The binder covers a patch of β-strands and adjoining loops on a DUF4926 domain-containing protein from Bacillus. The strands present valines, threonines and a tyrosine alongside several glutamates, while the loops add further acidic residues and a tyrosine and leucine at the end of the chain. All structures and binding outcomes described here come from computational prediction, not from measurement.

Target sequence: MKFEQYETVVLIEDDPTEDLKKGEVGTVVMIFTEPEEAYEVEFVDEEGKTKVQKAFLPEKLKKYL

Starting binder sequence: SSPEAERLASEAKELILRVQREIKSDDPDVVRRAIADTEALLERARDYLDKNPGDSEELEILFKLLLFFRDKMQDRLERVIRENAQ

Predicted starting complex, target first:
Amino acid sequence: MKFEQYETVVLIEDDPTEDLKKGEVGTVVMIFTEPEEAYEVEFVDEEGKTKVQKAFLPEKLKKYL
Amino acid sequence: SSPEAERLASEAKELILRVQREIKSDDPDVVRRAIADTEALLERARDYLDKNPGDSEELEILFKLLLFFRDKMQDRLERVIRENAQ
């Protein structure tokens, strides 16, 4: 697995469907392995509330910390 | 950014790495202490950011991460307490 649960990750390209920009930082909250490896990532706003939570392929992400 | 912002950011990174390990703990005292340390750093970082808007983008990012983890650790603490009461 490329990332672990609660790892801090960053988007390496825009996600215009969710209005997320390259460089947005989030946290892995769940890991999926079937049918393919994917990572549920939660992004929060300035108040700590969920802005976006969705699955990303590992090639869309890299470690932040 | 200022030396204070850099110090706060360094403390936040170290705390987040610790919290990533401790958030899965079954020991409510471990989780409780992690929450307390996170709240203390949030207070210091909030004070800095309020007084120095726009000074440190990195600290703003780390602040949002600390808010995320505080919230998740509070959920974890409630679960551990409930499960230990059975």

The 86-residue minibinder meets this surface with helices 1 and 3. Each mutant is made from, and compared with, the best design so far, called the working design. Residues belong to the binder unless marked as the target's.

## Positions 20, 65 and 68

With tyrosine in place of Gln20, arginine in place of Leu65 and alanine in place of Phe68, the mutant is predicted to bind far more weakly than the starting design, which is retained. Originally, Gln20 hydrogen-bonds to target Thr8 and the backbone of target Tyr6, while Leu65 and Phe68 cover target Val25, Val29 and Val44 between them. The mutant cannot be placed reliably, plausibly because it disturbs both polar and nonpolar contacts.

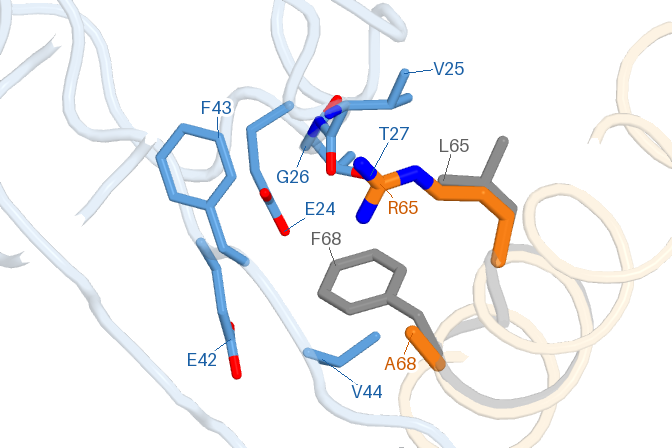
Arginine in place of Leu65 and alanine in place of Phe68 are laid onto the earlier pose near target Val25, Thr27 and Val44, with old side chains gray, new ones orange and target residues blue. Here and below, any dashes link polar atoms that lie close in one sampled model; the text goes by what most predictions agree on, which may be fewer bonds.

## Positions 47, 68 and 77

Serine in place of Asp47, leucine in place of Phe68 and valine in place of Leu77 give a mutant that is superior by the score and becomes the working design. Leu68 keeps the ring's contacts with target Thr27, Glu42 and Val44 but no longer reaches target Val29. Positions 47 and 77 make no persistent contact before or after. The contacts do not explain the gain, and no single replacement can be credited.

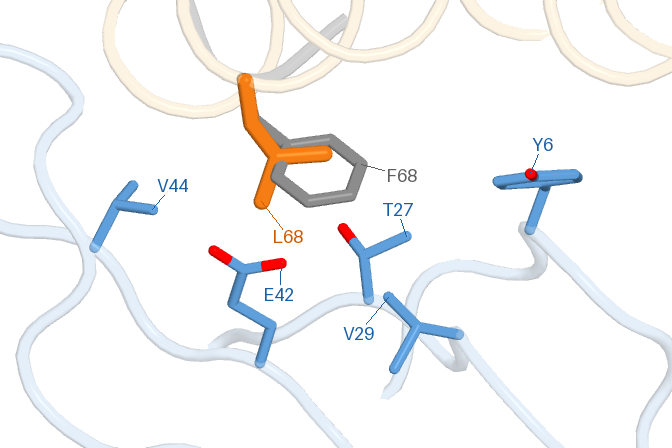
Leucine in place of Phe68 is shown with target Thr27, Val29, Glu42 and Val44.

## Positions 23, 65 and 71

A mutant carrying phenylalanine in place of both Ile23 and Leu65, and serine in place of Asp71, is far inferior by the score. In the working design, Ile23 rests on target Tyr6, Leu65 lies against target Thr8, Val25 and Tyr64, and Asp71 only grazes target Gly48. No dependable pose emerges, so crowding by the two rings is only a possibility.

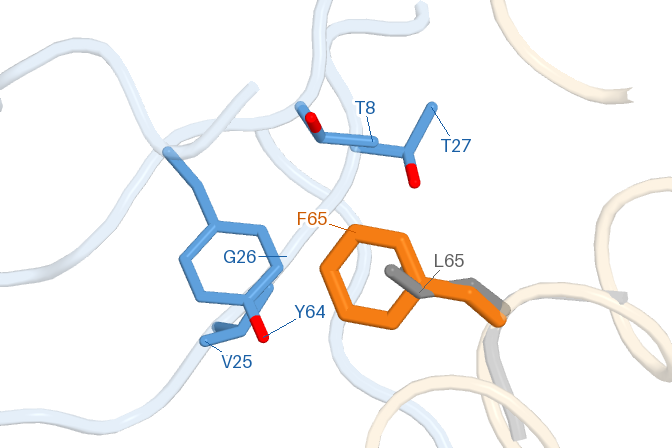
Phenylalanine in place of Leu65 is superimposed on the earlier pose beside target Thr8, Val25 and Tyr64.

## Positions 67 and 68

With phenylalanine in place of both Leu67 and Leu68, the binder is predicted to bind much more weakly. Phe67 meets target Glu47 and Gly48 as leucine does, Phe68 recovers target Val29, and Gln20 regains a hydrogen bond to target Thr8 that the working design lacks. These added contacts leave the decline unexplained, although a rigid ring at position 67 may suit the loop poorly.

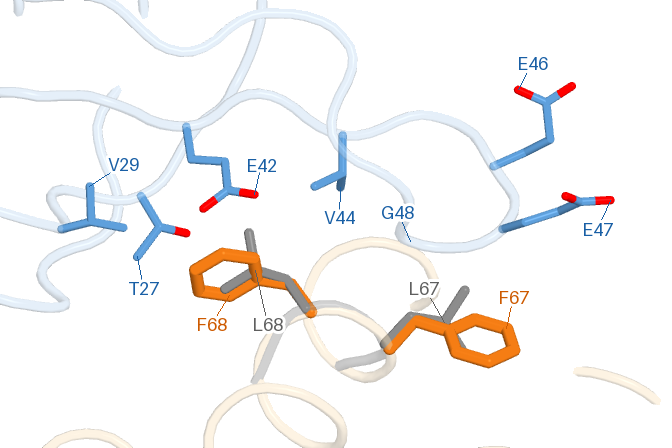
Phenylalanines in place of Leu67 and Leu68 appear with target Val29, Val44, Glu47 and Gly48.

## Positions 20 and 69

Tyrosine in place of Gln20, paired with glutamine in place of Phe69, is far inferior by the score. Tyr20 trades the hydrogen bond to the backbone of target Tyr6 for one to target Glu4. Whereas Phe69 lies against target Tyr6 and Thr27, Gln69 hardly reaches the tyrosine. Elsewhere, Leu17 gains contact with target Leu65, and the binder's own Leu65 loses target Tyr64. The new contacts apparently do not compensate for a looser hold around target Tyr6.

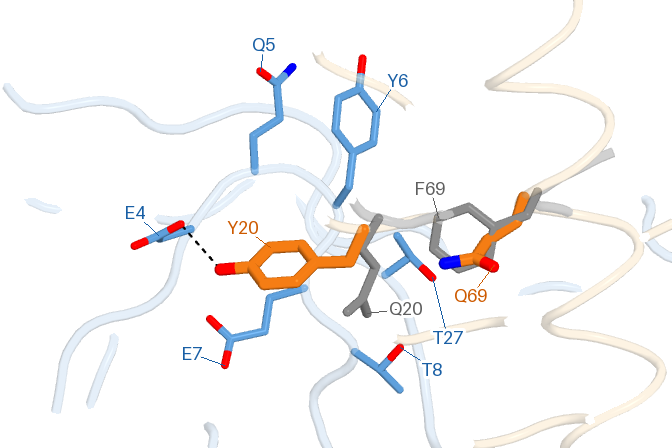
Tyrosine in place of Gln20 and glutamine in place of Phe69 are shown with target Glu4, Tyr6 and Thr27.

## Positions 61 and 62

The mutant with valine in place of Ile61 and isoleucine in place of Leu62 is predicted to bind far more weakly. Val61 still touches target Val25 and Tyr64, and position 62 loses only a marginal contact with that tyrosine. Such small differences do not account for the result, though the shorter valine may fill the space less well.

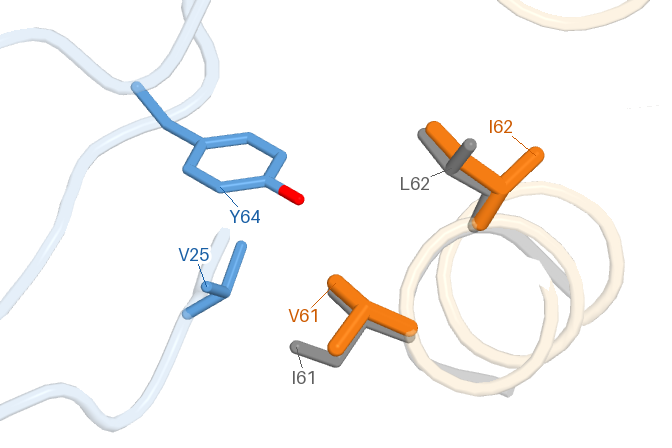
Valine in place of Ile61 and isoleucine in place of Leu62 appear with target Val25 and Tyr64.

## Positions 63 and 72

Leucine in place of Phe63 and asparagine in place of Lys72 make the design far inferior by the score. Phe63 merely brushes target Glu46, but Lys72 forms a salt bridge with target Glu42 that a short, neutral asparagine cannot reproduce. Losing that pair is a reasonable explanation, although the mutant's placement is uncertain and neither replacement is isolated.

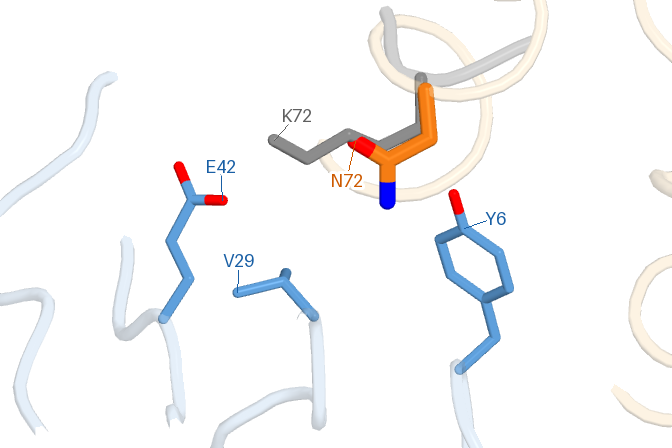
Asparagine in place of Lys72 is laid onto the earlier pose near target Tyr6, Val29 and Glu42.

## Positions 61 and 68

Given phenylalanine in place of Ile61 and histidine in place of Leu68, the binder is predicted to bind much more weakly. Both original side chains cover nonpolar surface, including target Val25 and Val44 respectively. The mutant has no trustworthy pose; extra bulk at one site or polarity at the other could be responsible.

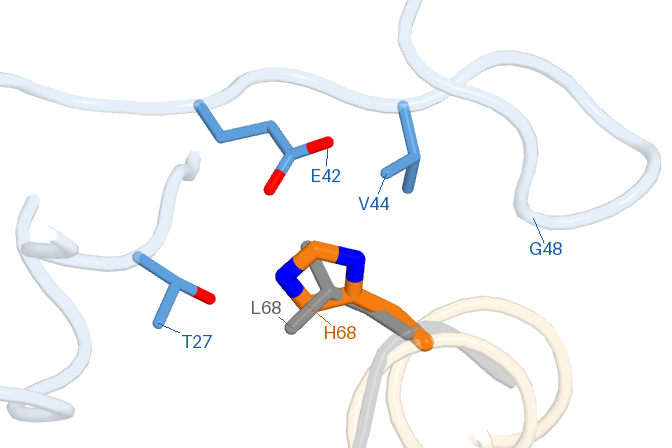
Histidine in place of Leu68 is shown with target Thr27, Glu42 and Val44.

## Positions 64 and 69

The combination of glutamate in place of Lys64 and leucine in place of Phe69 is far inferior by the score. Lys64 lies along target Asp45 and Glu46, where a negative charge would probably be repelled, and leucine removes the ring that meets target Tyr6. Either could matter, but the mutant's contacts cannot be established.

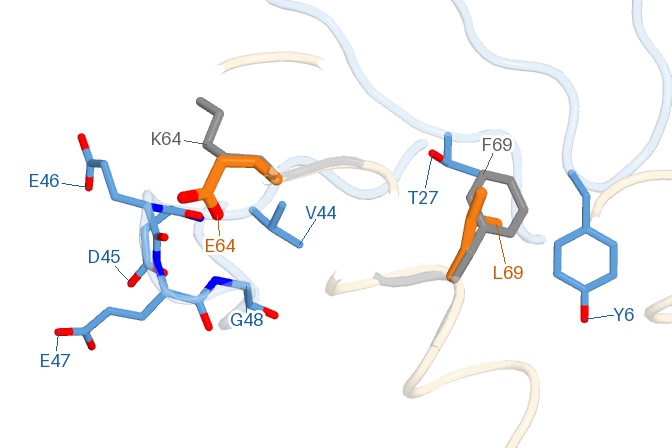
Glutamate in place of Lys64 and leucine in place of Phe69 are overlaid on the earlier pose with target Tyr6, Thr27, Asp45 and Glu46.

## Positions 24 and 72

With tyrosine in place of Lys24 and leucine in place of Lys72, the mutant is predicted to bind more weakly. The lysines form salt bridges with target Glu4 and Glu42 respectively. Both new side chains instead settle against target Tyr6, and Tyr24 hydrogen-bonds to the backbone of target Gln5. The binder's Leu65 also gains target Gly26, while Leu68 loses target Thr27. On this acidic surface, the added packing seems a poor exchange for two charge pairs.

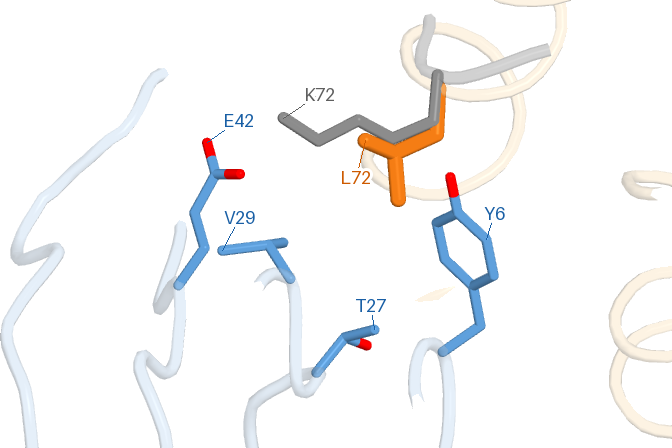
Leucine in place of Lys72 appears with target Tyr6, Thr27, Val29 and Glu42.

## Positions 13 and 65

Glutamine in place of Lys13 and isoleucine in place of Leu65 yield a mutant predicted to bind more tightly, and both enter the working design. Gln13 touches target Leu65 just as lysine does. Ile65 keeps target Thr8 and Val25 but gives up target Tyr64. Meanwhile, Gln20 recovers its hydrogen bond to target Thr8, and Lys64 reaches target Val44. The helices may sit a little differently, though either replacement could be the cause.

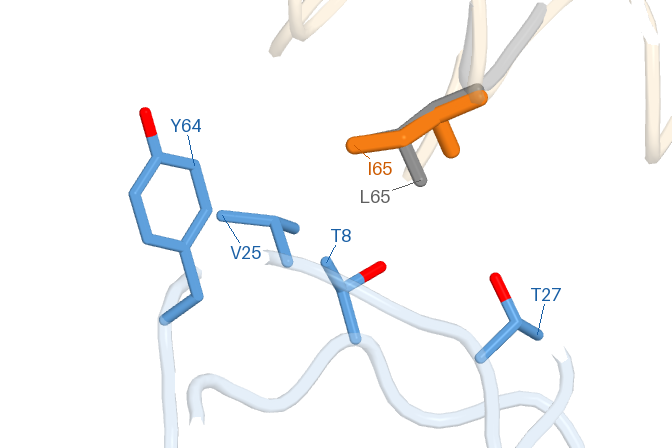
Isoleucine in place of Leu65 is shown with target Thr8, Val25, Thr27 and Tyr64.

## Positions 58, 64 and 69

A mutant with isoleucine in place of Glu58, leucine in place of Lys64 and alanine in place of Phe69 is far inferior by the score to the new working design. Glu58 only skims target Tyr64. The likelier costs are the positive charge beside target Asp45 and Glu46 and the ring against target Tyr6 and Thr27, but there is no reliable pose to check this against.

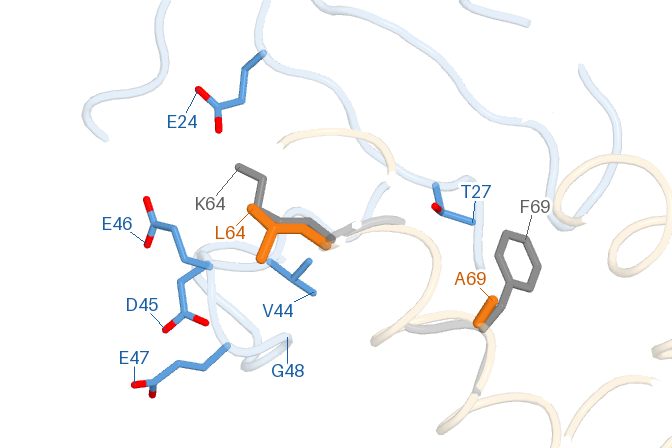
Leucine in place of Lys64 and alanine in place of Phe69 are laid onto the earlier pose near target Thr27, Val44, Asp45 and Glu46.

## Positions 28, 64 and 68

Alanine in place of Pro28, arginine in place of Lys64 and phenylalanine in place of Leu68 are together inferior by the score. Position 28 makes no lasting contact in either form, Arg64 keeps the lysine's partners, and Phe68 adds target Tyr6 and Val29. Broader contact again brings no benefit, and the source of the loss is unclear.

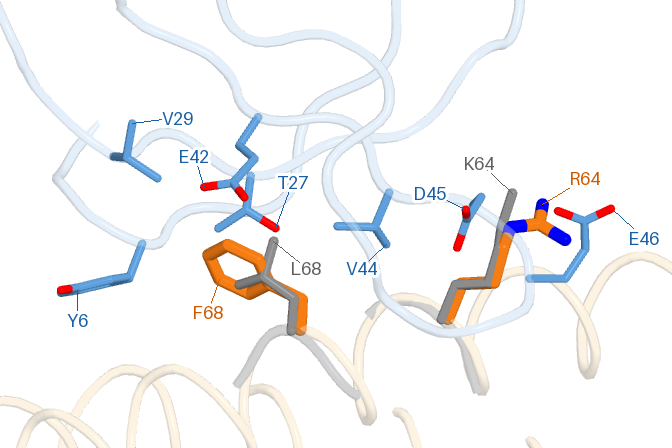
Arginine in place of Lys64 and phenylalanine in place of Leu68 appear with target Tyr6, Val29, Val44, Asp45 and Glu46.

## Positions 21, 65 and 68

With glycine in place of Arg21, leucine in place of Ile65 and phenylalanine in place of Leu68, the mutant is comparable by the score, and the working design stands. Position 21 has no regular target partner either way. Leucine at 65 keeps target Thr8 and Val25, and Phe68 adds target Val29. Both starting residues therefore return without evident cost in this setting, which cautions against assigning the earlier gains to positions 65 and 68 alone.

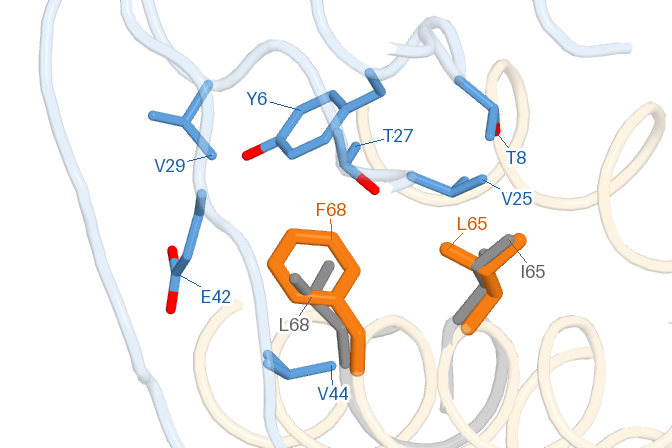
Leucine in place of Ile65 and phenylalanine in place of Leu68 are shown with target Thr8, Val25, Val29 and Val44.

## Positions 13, 20 and 24

Phenylalanine in place of Gln13, asparagine in place of Gln20 and tyrosine in place of Lys24 produce a design predicted to bind far more weakly. In the working design, Gln13 contacts target Leu65, Lys24 now rests on target Tyr6, and Gln20 links target Tyr6 and Thr8. Asparagine may be too short for those hydrogen bonds, or the new rings may fit poorly; the mutant's position is too uncertain to tell.

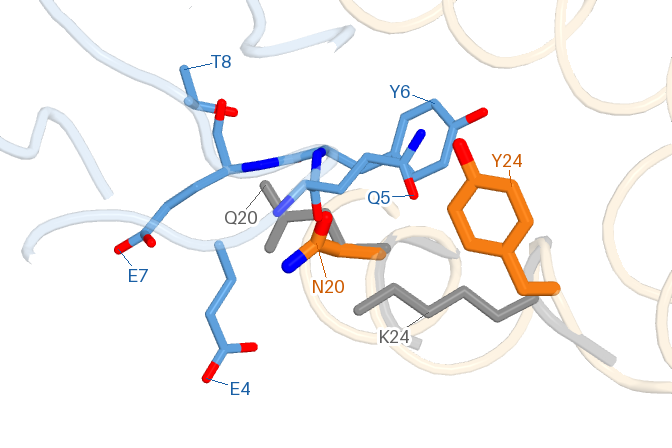
Asparagine in place of Gln20 and tyrosine in place of Lys24 are superimposed on the earlier pose beside target Glu4, Tyr6 and Thr8.

## Positions 19, 20 and 55

The mutant bearing isoleucine in place of Val19, arginine in place of Gln20 and glutamate in place of Asp55 is predicted to bind about as tightly as the working design, and is not adopted. Positions 19 and 55 make no sustained contact. Arg20 loses the glutamine's hydrogen bonds but forms a salt bridge with target Glu4 and lies along target Tyr6 and Glu7, while Lys24 gains a hydrogen bond to target Gln5. One set of polar interactions appears to offset the other.

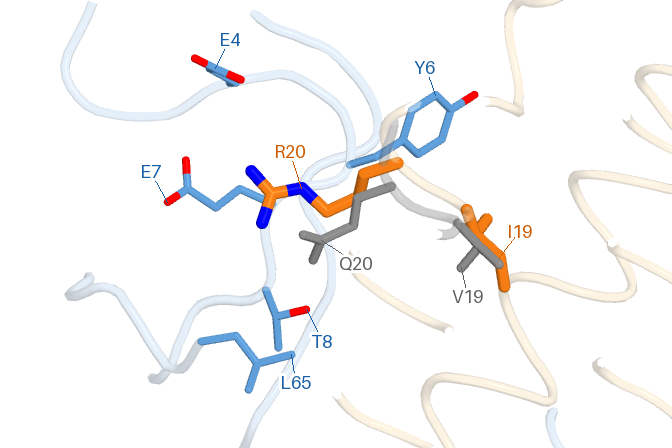
Isoleucine in place of Val19 and arginine in place of Gln20 appear with target Glu4, Tyr6, Glu7 and Thr8.

## Positions 20, 23 and 46

Histidine in place of Gln20, leucine in place of Ile23 and alanine in place of Arg46 leave the design far inferior by the score. Gln20 and Ile23 both engage target Tyr6, whereas Arg46 makes only glancing contact with target Glu46. Disruption around the tyrosine is plausible, but the mutant adopts no well-defined pose.

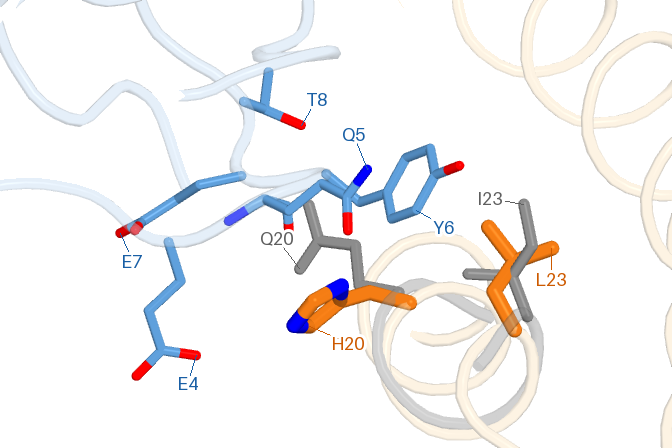
Histidine in place of Gln20 and leucine in place of Ile23 are overlaid on the earlier pose near target Glu4, Tyr6 and Thr8.

## The resulting design and the target's preferences

The best design overall carries glutamine in place of Lys13, serine in place of Asp47, isoleucine in place of Leu65, leucine in place of Phe68 and valine in place of Leu77. It is far superior to the start by the score, and its interface is predicted with confidence.

Final binder sequence: SSPEAERLASEAQELILRVQREIKSDDPDVVRRAIADTEALLERARSYLDKNPGDSEELEILFKILLLFRDKMQDRVERVIRENAQ

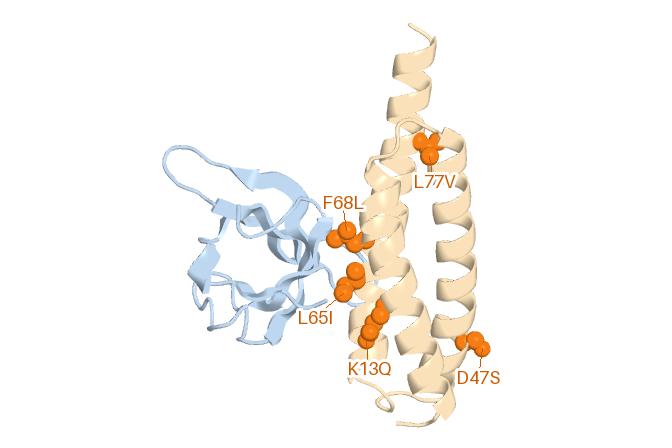
The final complex is shown with the target in pale blue, the binder in pale orange and the side chains that differ from the start as orange spheres.

Because every mutant combines replacements, the preferences at individual positions are inferences. On helix 3, the predictions favor a nonpolar face over the target's strands: isoleucine at 61 and isoleucine or leucine at 65 against target Val25, leucine or in some settings phenylalanine at 68 over target Val44, and phenylalanine at 69 beside target Tyr6. Around this face, they favor leucine at 67 against the target's loop, lysine at 64 near target Asp45 and Glu46, and lysine at 72 paired with target Glu42.

On helix 1, Gln13 and Ile16 cover target Leu65, while Ile23 and Lys24 meet target Tyr6. Position 20 appears to need a long, flexible polar side chain, either glutamine for hydrogen bonds to target Tyr6 and Thr8 or arginine for a salt bridge with target Glu4. The predictions disfavor designs that remove the positive charge at 64 or 72, lose the ring at 69, put polar residues at 65 or 68, or introduce rings at 20, 23, 24, 61, 65 or 67.